# A minibinder against a bacterial KaiB domain protein

The target is a bacterial KaiB domain-containing protein, or possibly one domain of it: MFQLRLYVAGQTQRSRDAMRDLSALLEATMAGRYSLVIVDVLKEPEQAREYDVFATPTLVKSNPPPVRKVVGNFRDPERVLAGLGMRP

The starting binder has 93 residues: MKKISKEDEKEPYRLFSLDELEKAFDNPEKKEELKKFAKKYGVDSSLVDELFDAFRKFRDDGFTEIVSDGKGSSFSRIASKLFKKLFKKKEEQ

Computed backbone of the complex, before any changes:
């Protein structure tokens, strides 16, 4: 079970695109094997401090170890998955 | 009442959201505001120039950067360094 956290700053089109692109890649490759939590750092900045999030959007794989982060967008699934160590 | 004192914690995230960075990249006045803000906290304003140069490359590469073990590209390293200085220096003095 992969545990993921997506950090955004407000409800923007970029935030919506990030959620859509991320959901699509996770359902295509990890269906039933992940959990995803969305954190708005403008509302809950303390949660972002837990993983030292310095920019948004940022995707964090908090479990399994090691913790990994992808900053930016998630339009390239292979790059995102490789960066998080979630390759098959 | 525990609703106070979160304004300073939110400001860096506004400045370091990709939406806001792109707007600042197209607007010289916002870049100068960031330089003035950094200068107030003893941060070298040339680091802001480096941030924007790194942001340009980051944007040209498709806005995707992997961060692991602190070994990110120049954007992640510069942004993290600047963010931490701005977030923490206010409390020390």
């Amino acid at each position: 079970m992969f545990q993921l956290r997506l950090y955004v700053a407000g409800q923007t089109q970029r935030s919506r695109d990030a959620m859509r692109d991320l959901s699509a890649l996770l359902e295509a490759t990890m269906a039933g094997r992940y959990s995803l939590v969305i954190v708005d750092v403008l509302k809950e900045p303390e949660q972002a401090r837990e993983y030292d999030v310095f920019a948004t959007p940022t995707l964090v794989k908090s479990n399994p170890p090691p913790v990994r982060k992808v900053v930016g967008n998630f339009r390239d699934p292979e790059r995102v998955l490789a960066g998080l160590g979630m390759r098959p | 009442m525990k609703k106070i004192s979160k304004e300073d914690e939110k400001e860096p995230y506004r400045l370091f959201s990709l939406d806001e960075l792109e707007k600042a990249f197209d607007n010289p006045e916002k870049k100068e505001e960031l330089k003035k803000f950094a200068k107030k906290y003893g941060v070298d304003s040339s680091l802001v120039d480096e941030l924007f140069d790194a942001f340009r490359k980051f944007r040209d590469d498709g806005f995707t950067e992997i961060v692991s073990d602190g070994k990110g590209s120049s954007f992640s390293r510069i942004a993290s360094k600047l963010f931490k200085k701005l977030f923490k220096k206010k409390e020390e003095q």

The binder's first helix lies along target V41, L42, P45, A48 and R49, and its second meets target T12, R14 and T56. A loop and short strand, binder residues 62 to 67, pair with the target's edge at K69, V71 and N73, while the fifth helix covers target F54.

All structures and outcomes here are inferred from a prediction model, and nothing is measured. Every change is to a binder residue, and each design is built on and compared with the best design so far.

## The strand edge and the helical contacts

The first design combines K6->R, R59->E and I66->P, and scores below the start. With no reliable pose, the new contacts are unknown. K6 had paired with target E46, R59 had no steady partner, and I66 lay against target G83. Proline lacks an amide hydrogen and restricts the backbone, so it may distort the binder's strand.

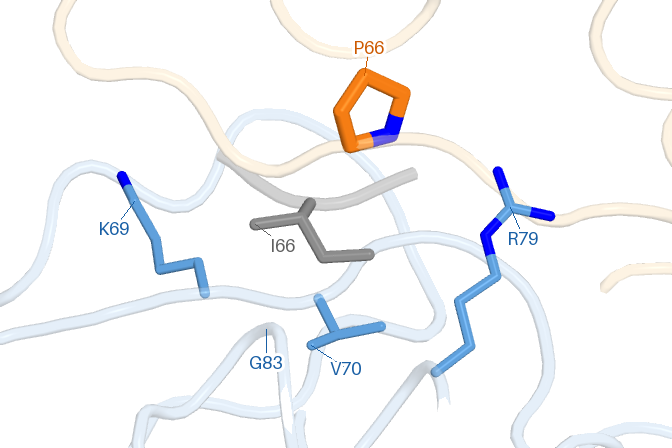
I66->P, laid onto the earlier pose near target K69, V70, R79 and G83, with the old side chain gray, the new one orange and target residues blue. The close-ups each come from a single predicted structure, whose polar contacts are dashed; a bond that most other predictions lack is treated as absent in the text.

The calculation strongly disfavors L18->K, G62->A and A79->L, and cannot place this binder with confidence. L18 had nestled among target R14, P57 and G72, the G62 backbone had bonded to target N73, and A79 had touched target F54. A lysine at 18 would bring positive charge beside an arginine, one plausible cost.

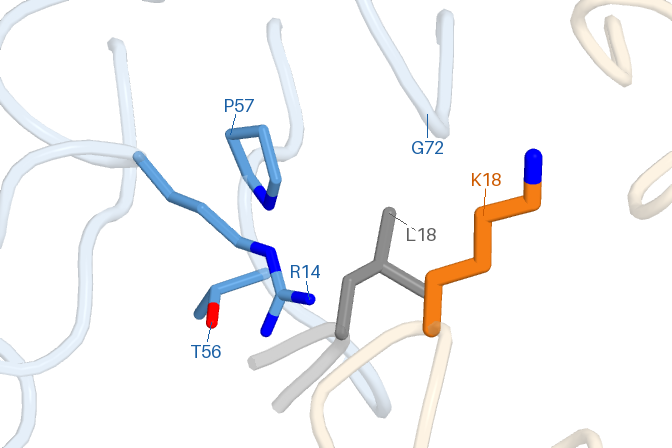
L18->K with target R14, T56, P57 and G72.

With Y13->T, R14->K and D19->N, the design falls far below the start, again without a dependable pose. Threonine is probably too short to cover target V41, P45 and A48 as the Y13 ring does, and asparagine cannot keep D19's salt bridge to target R14. The binder's own R14 had only grazed target L42.

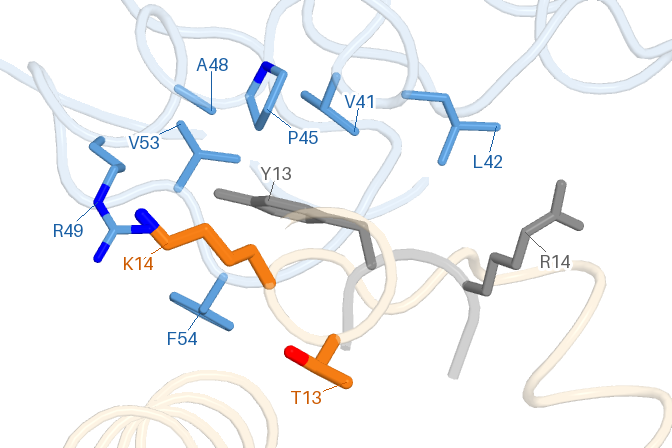
Y13->T and R14->K, laid onto the earlier pose near target V41, L42, P45 and A48.

L18->E, F58->Y and F63->Y are also strongly disfavored, and their placement is uncertain. The tyrosines add hydroxyls where F58 touched target V71 and F63 made backbone bonds to target N73. Both charges have now appeared at 18 in poor designs, suggesting that this spot prefers a nonpolar side chain, though neither was tested alone.

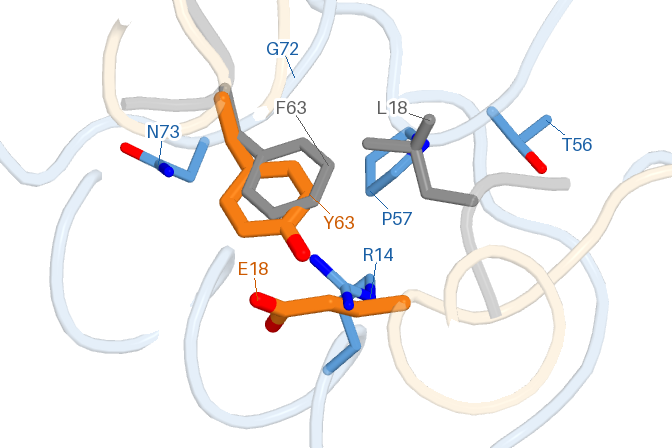
L18->E and F63->Y, laid onto the earlier pose near target R14, T56, P57, G72 and N73.

Next come D19->E, K84->Y and F87->Y, which score below the start. The binder shifts, and none of the three keeps a steady contact: 19 leaves target T12 and R14, 84 loses its salt bridge to target D52, and 87 leaves target R49. L18 comes away too. Binder L21 and F58 now reach target F54, apparently without making up the loss.

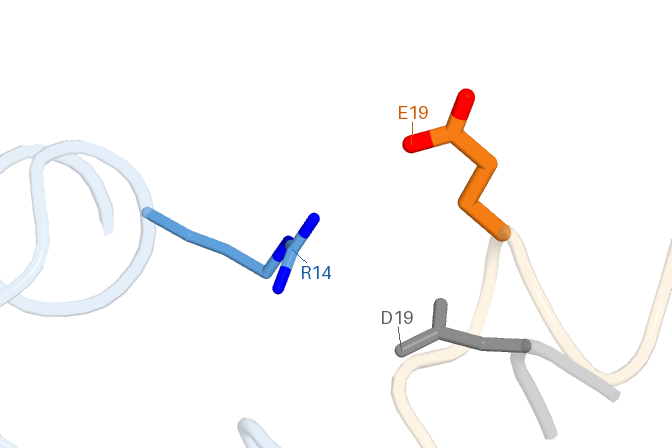
D19->E beside target R14, with the old binder laid onto the new pose.

## Around target R49, V71 and N73

A design carrying K6->R, E9->Q and E65->I scores far below the start and has no trustworthy pose. Glutamine removes a charge that sat awkwardly near target E46 but also formed a salt bridge with target R49. E65 had bonded to target V71 through its backbone, so the old contacts do not show why isoleucine would matter.

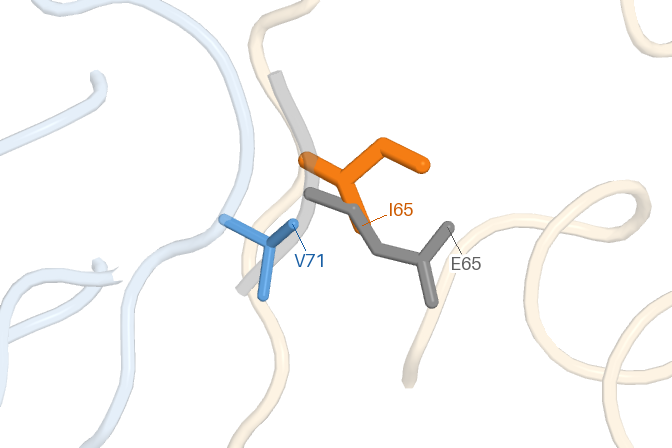
E65->I beside target V71.

E9->Y, F58->N and F75->L fare much worse than the start in the calculation, leaving the pose unresolved. The bridge from 9 to target R49 is again impossible. F58 had rested on target V71 and F75 had brushed it; replacing both rings might also loosen the binder's own core.

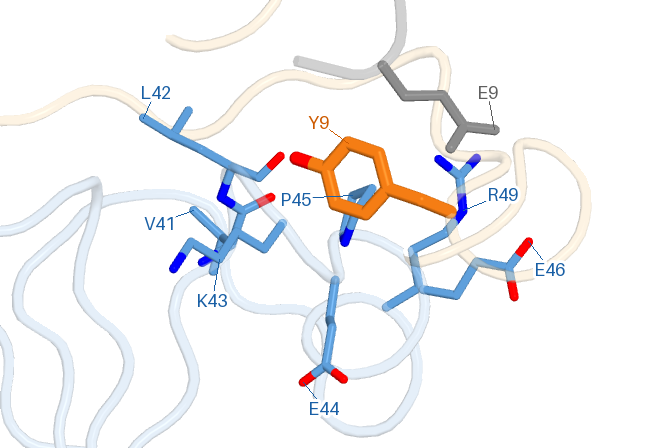
E9->Y, laid onto the earlier pose near target P45, E46 and R49.

For E22->D, G62->N and T64->Y, the calculation is about level with the start, which remains the best design so far. D22 keeps the salt bridge to target R14, and N62 keeps the backbone bond to target N73. Y64 gives up threonine's hydrogen bonds to N73 but lies against target V70 and R79, perhaps an even trade. Binder L18 also loses several contacts while gaining packing on target T56.

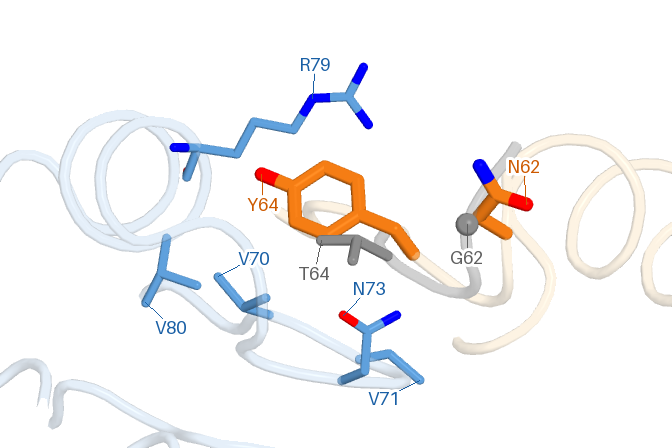
T64->Y and G62->N with target V70, V71, N73 and R79.

The combination F63->L, T64->V and E65->I is heavily disfavored, and no convincing complex emerges. All three sit in the stretch that bonds to target N73 and V71. Valine lacks threonine's hydroxyl and is much smaller than tyrosine, so it may offer neither the polar contacts of one nor the packing of the other.

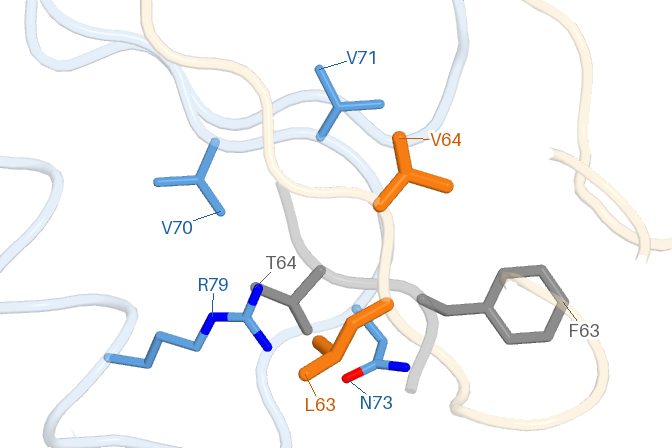
F63->L and T64->V, laid onto the earlier pose near target V70, V71, N73 and R79.

F63->G, E65->A and S76->V score above the start, and all three are carried forward. G63 and A65 keep the backbone bonds to target N73 and V71, so these need no large side chain. V76 packs against target F54, which serine had hardly reached, a natural pairing of nonpolar groups. Binder E9 and K10 gain contact with target P45, while the K84 bridge to target D52 and the F58 contact with V71 disappear. The gain cannot be assigned to one change.

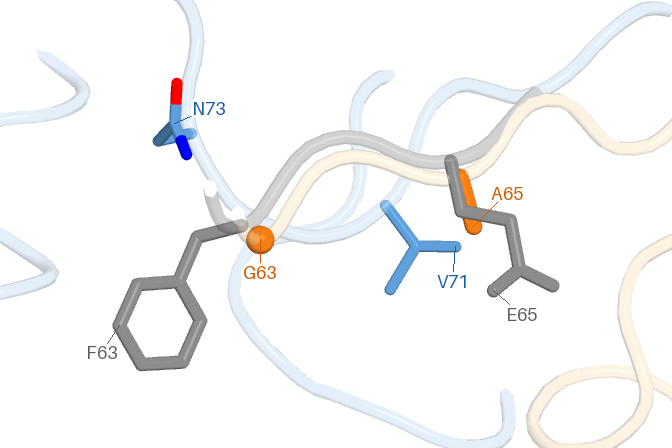
F63->G and E65->A with target V71 and N73.

## The first helix and the paired strand

Adding Y13->F, R14->M and A65->W puts the design far below the best design so far, with no secure pose. Phenylalanine keeps the ring at 13 but cannot hydrogen-bond to the backbone of target V53, and methionine replaces an arginine that just skimmed target L42. Tryptophan may crowd the pairing with target V71.

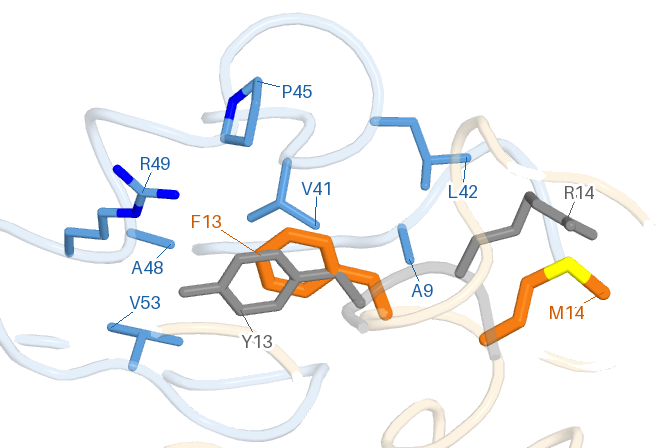
Y13->F and R14->M with target V41, L42, P45, A48 and V53.

The calculation disfavors A65->L, I66->N and F83->E. Each keeps its contact, with target V71, G83 and F54 respectively, but binder E9 and K10 leave target P45, and S80 leaves F54. Asparagine and glutamate put polar groups against nonpolar surfaces, which may cost more than the retained contacts suggest.

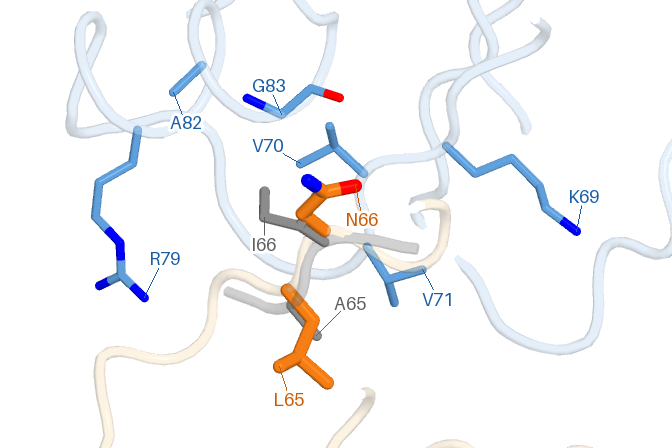
I66->N and A65->L with target K69, V70, V71 and G83.

Y13->F returns alongside G72->N and K90->M; the set is favored and becomes the best design so far. F13 still covers target V41, P45 and A48 without the hydrogen bond to V53, so the ring appears to be the useful part. Binder N72 and M90 have no steady target contact, and the contacts do not explain the gain. The earlier drop with F13 probably owed more to M14 or W65.

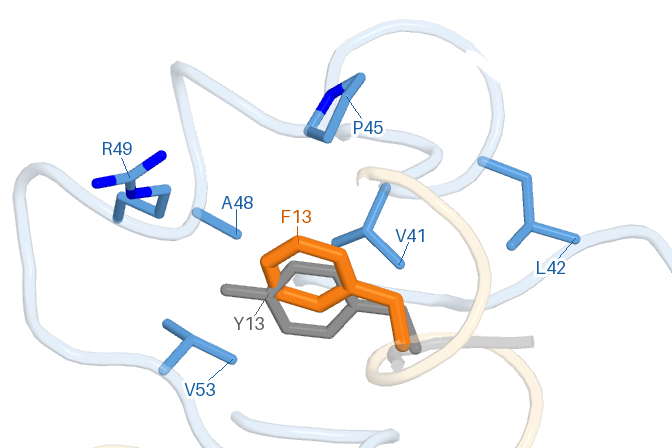
Y13->F with target V41, P45, A48 and V53.

With F16->W, G62->Y and G63->L, the design scores far below the best design so far. W16 loses even the light touch F16 had on target F54, A55 and T56. Y62 and L63 still bond to target N73, but one backbone bond from 63 goes, as does that from binder D61 to target R79. The loop has accommodated N62 and F63 separately, so the trouble may be two bulky neighbors together, or the tryptophan.

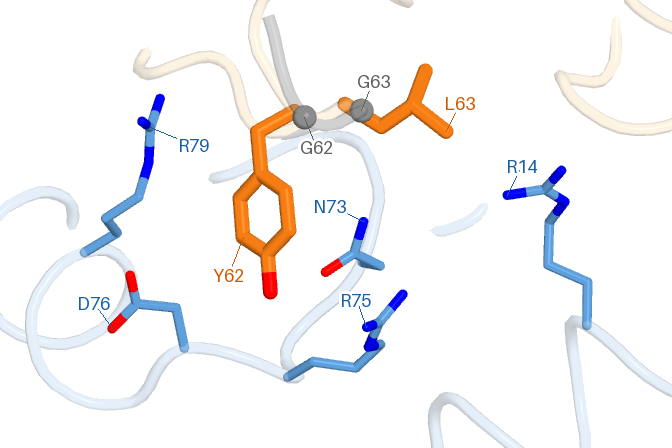
G62->Y and G63->L with target R14, N73, R75 and R79.

## Target F54 and the flanking arginines

R14->Q, S17->K and V67->A are disfavored by the calculation. Q14 now packs against target L42 and K17 against target A9, where the old residues made only glancing contact. A67 preserves the backbone pairing with target K69 but no longer reaches target F54, as V67 does in the best design so far. That lost cover may outweigh the new contacts.

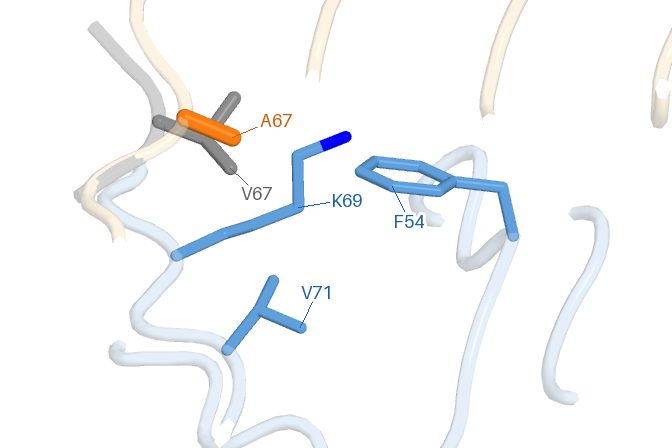
V67->A with target F54, K69 and V71.

The design with R59->E, A79->I and L82->I scores above the best design so far, and its changes are kept. E59 forms a salt bridge with target R14, replacing a like charge that had no steady partner. I79 offers target F54 more nonpolar surface than alanine did, while I82 stays off the target. Binder E9 also packs against target E46 and R49. Either E59 or I79 could explain the gain, and E59's presence here suggests the first design suffered from its other changes.

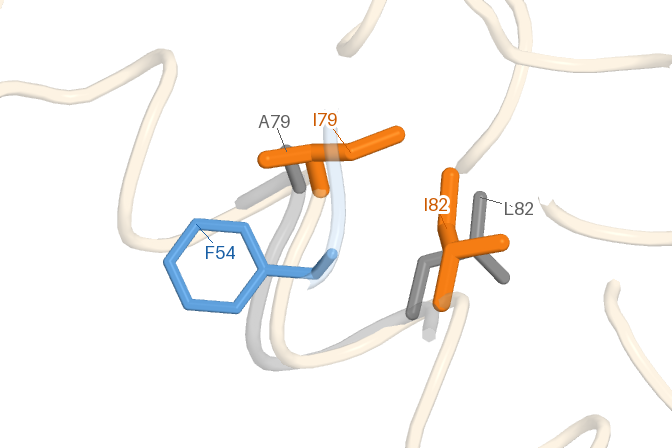
A79->I and L82->I with target F54.

E9->H, A65->S and F83->Y score far below the best design so far. S65 still bonds to target V71 and Y83 still touches target F54. H9 keeps only target P45, losing E46 and the salt bridge to R49, and binder K10 slips off P45. Every design that replaces E9 has dropped sharply, which points to that bridge, although other changes always came along.

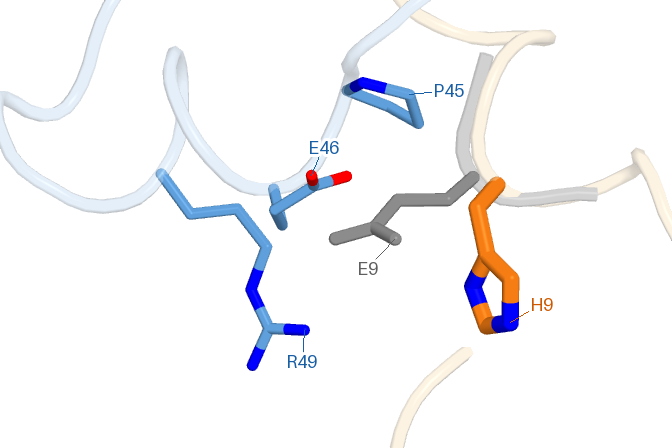
E9->H with target P45, E46 and R49.

## What this target wants from a binder

The best design overall carries Y13->F, R59->E, F63->G, E65->A, G72->N, S76->V, A79->I, L82->I and K90->M. It scores far above the start, with a confidently predicted interface: MKKISKEDEKEPFRLFSLDELEKAFDNPEKKEELKKFAKKYGVDSSLVDELFDAFRKFEDDGGTAIVSDGKNSSFVRIISKIFKKLFKKMEEQ

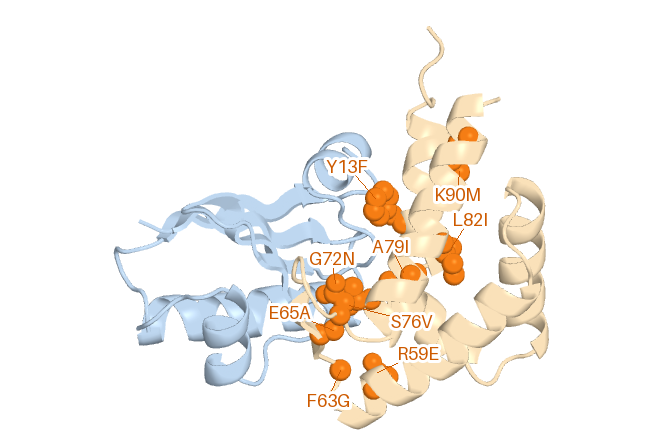
The final complex, with the target pale blue, the binder pale orange and side chains that differ from the start as orange spheres.

The predictions favor acids facing the target's arginines: binder D19, E22 and E59 around target R14, and binder E9 and E91 at target R49. They favor an aromatic ring at binder 13, over target V41, P45 and A48, and leucine at 18 beside target R14 and T56. Target F54 is best served by nonpolar cover from binder V67, V76, I79 and F83.

Along the target's K69 to N73 edge, the predictions favor intact backbone pairing, with glycines at binder 62 and 63, threonine at 64 (tyrosine appears tolerated), alanine at 65 and isoleucine at 66.

The designs they disfavor suggest avoiding charge at 18, loss of the acid at 9 or the ring at 13, proline in the strand, a large side chain at 65, bulk at both 62 and 63, and smaller or more polar side chains around target F54. Because the changes came in threes, each of these preferences remains an inference.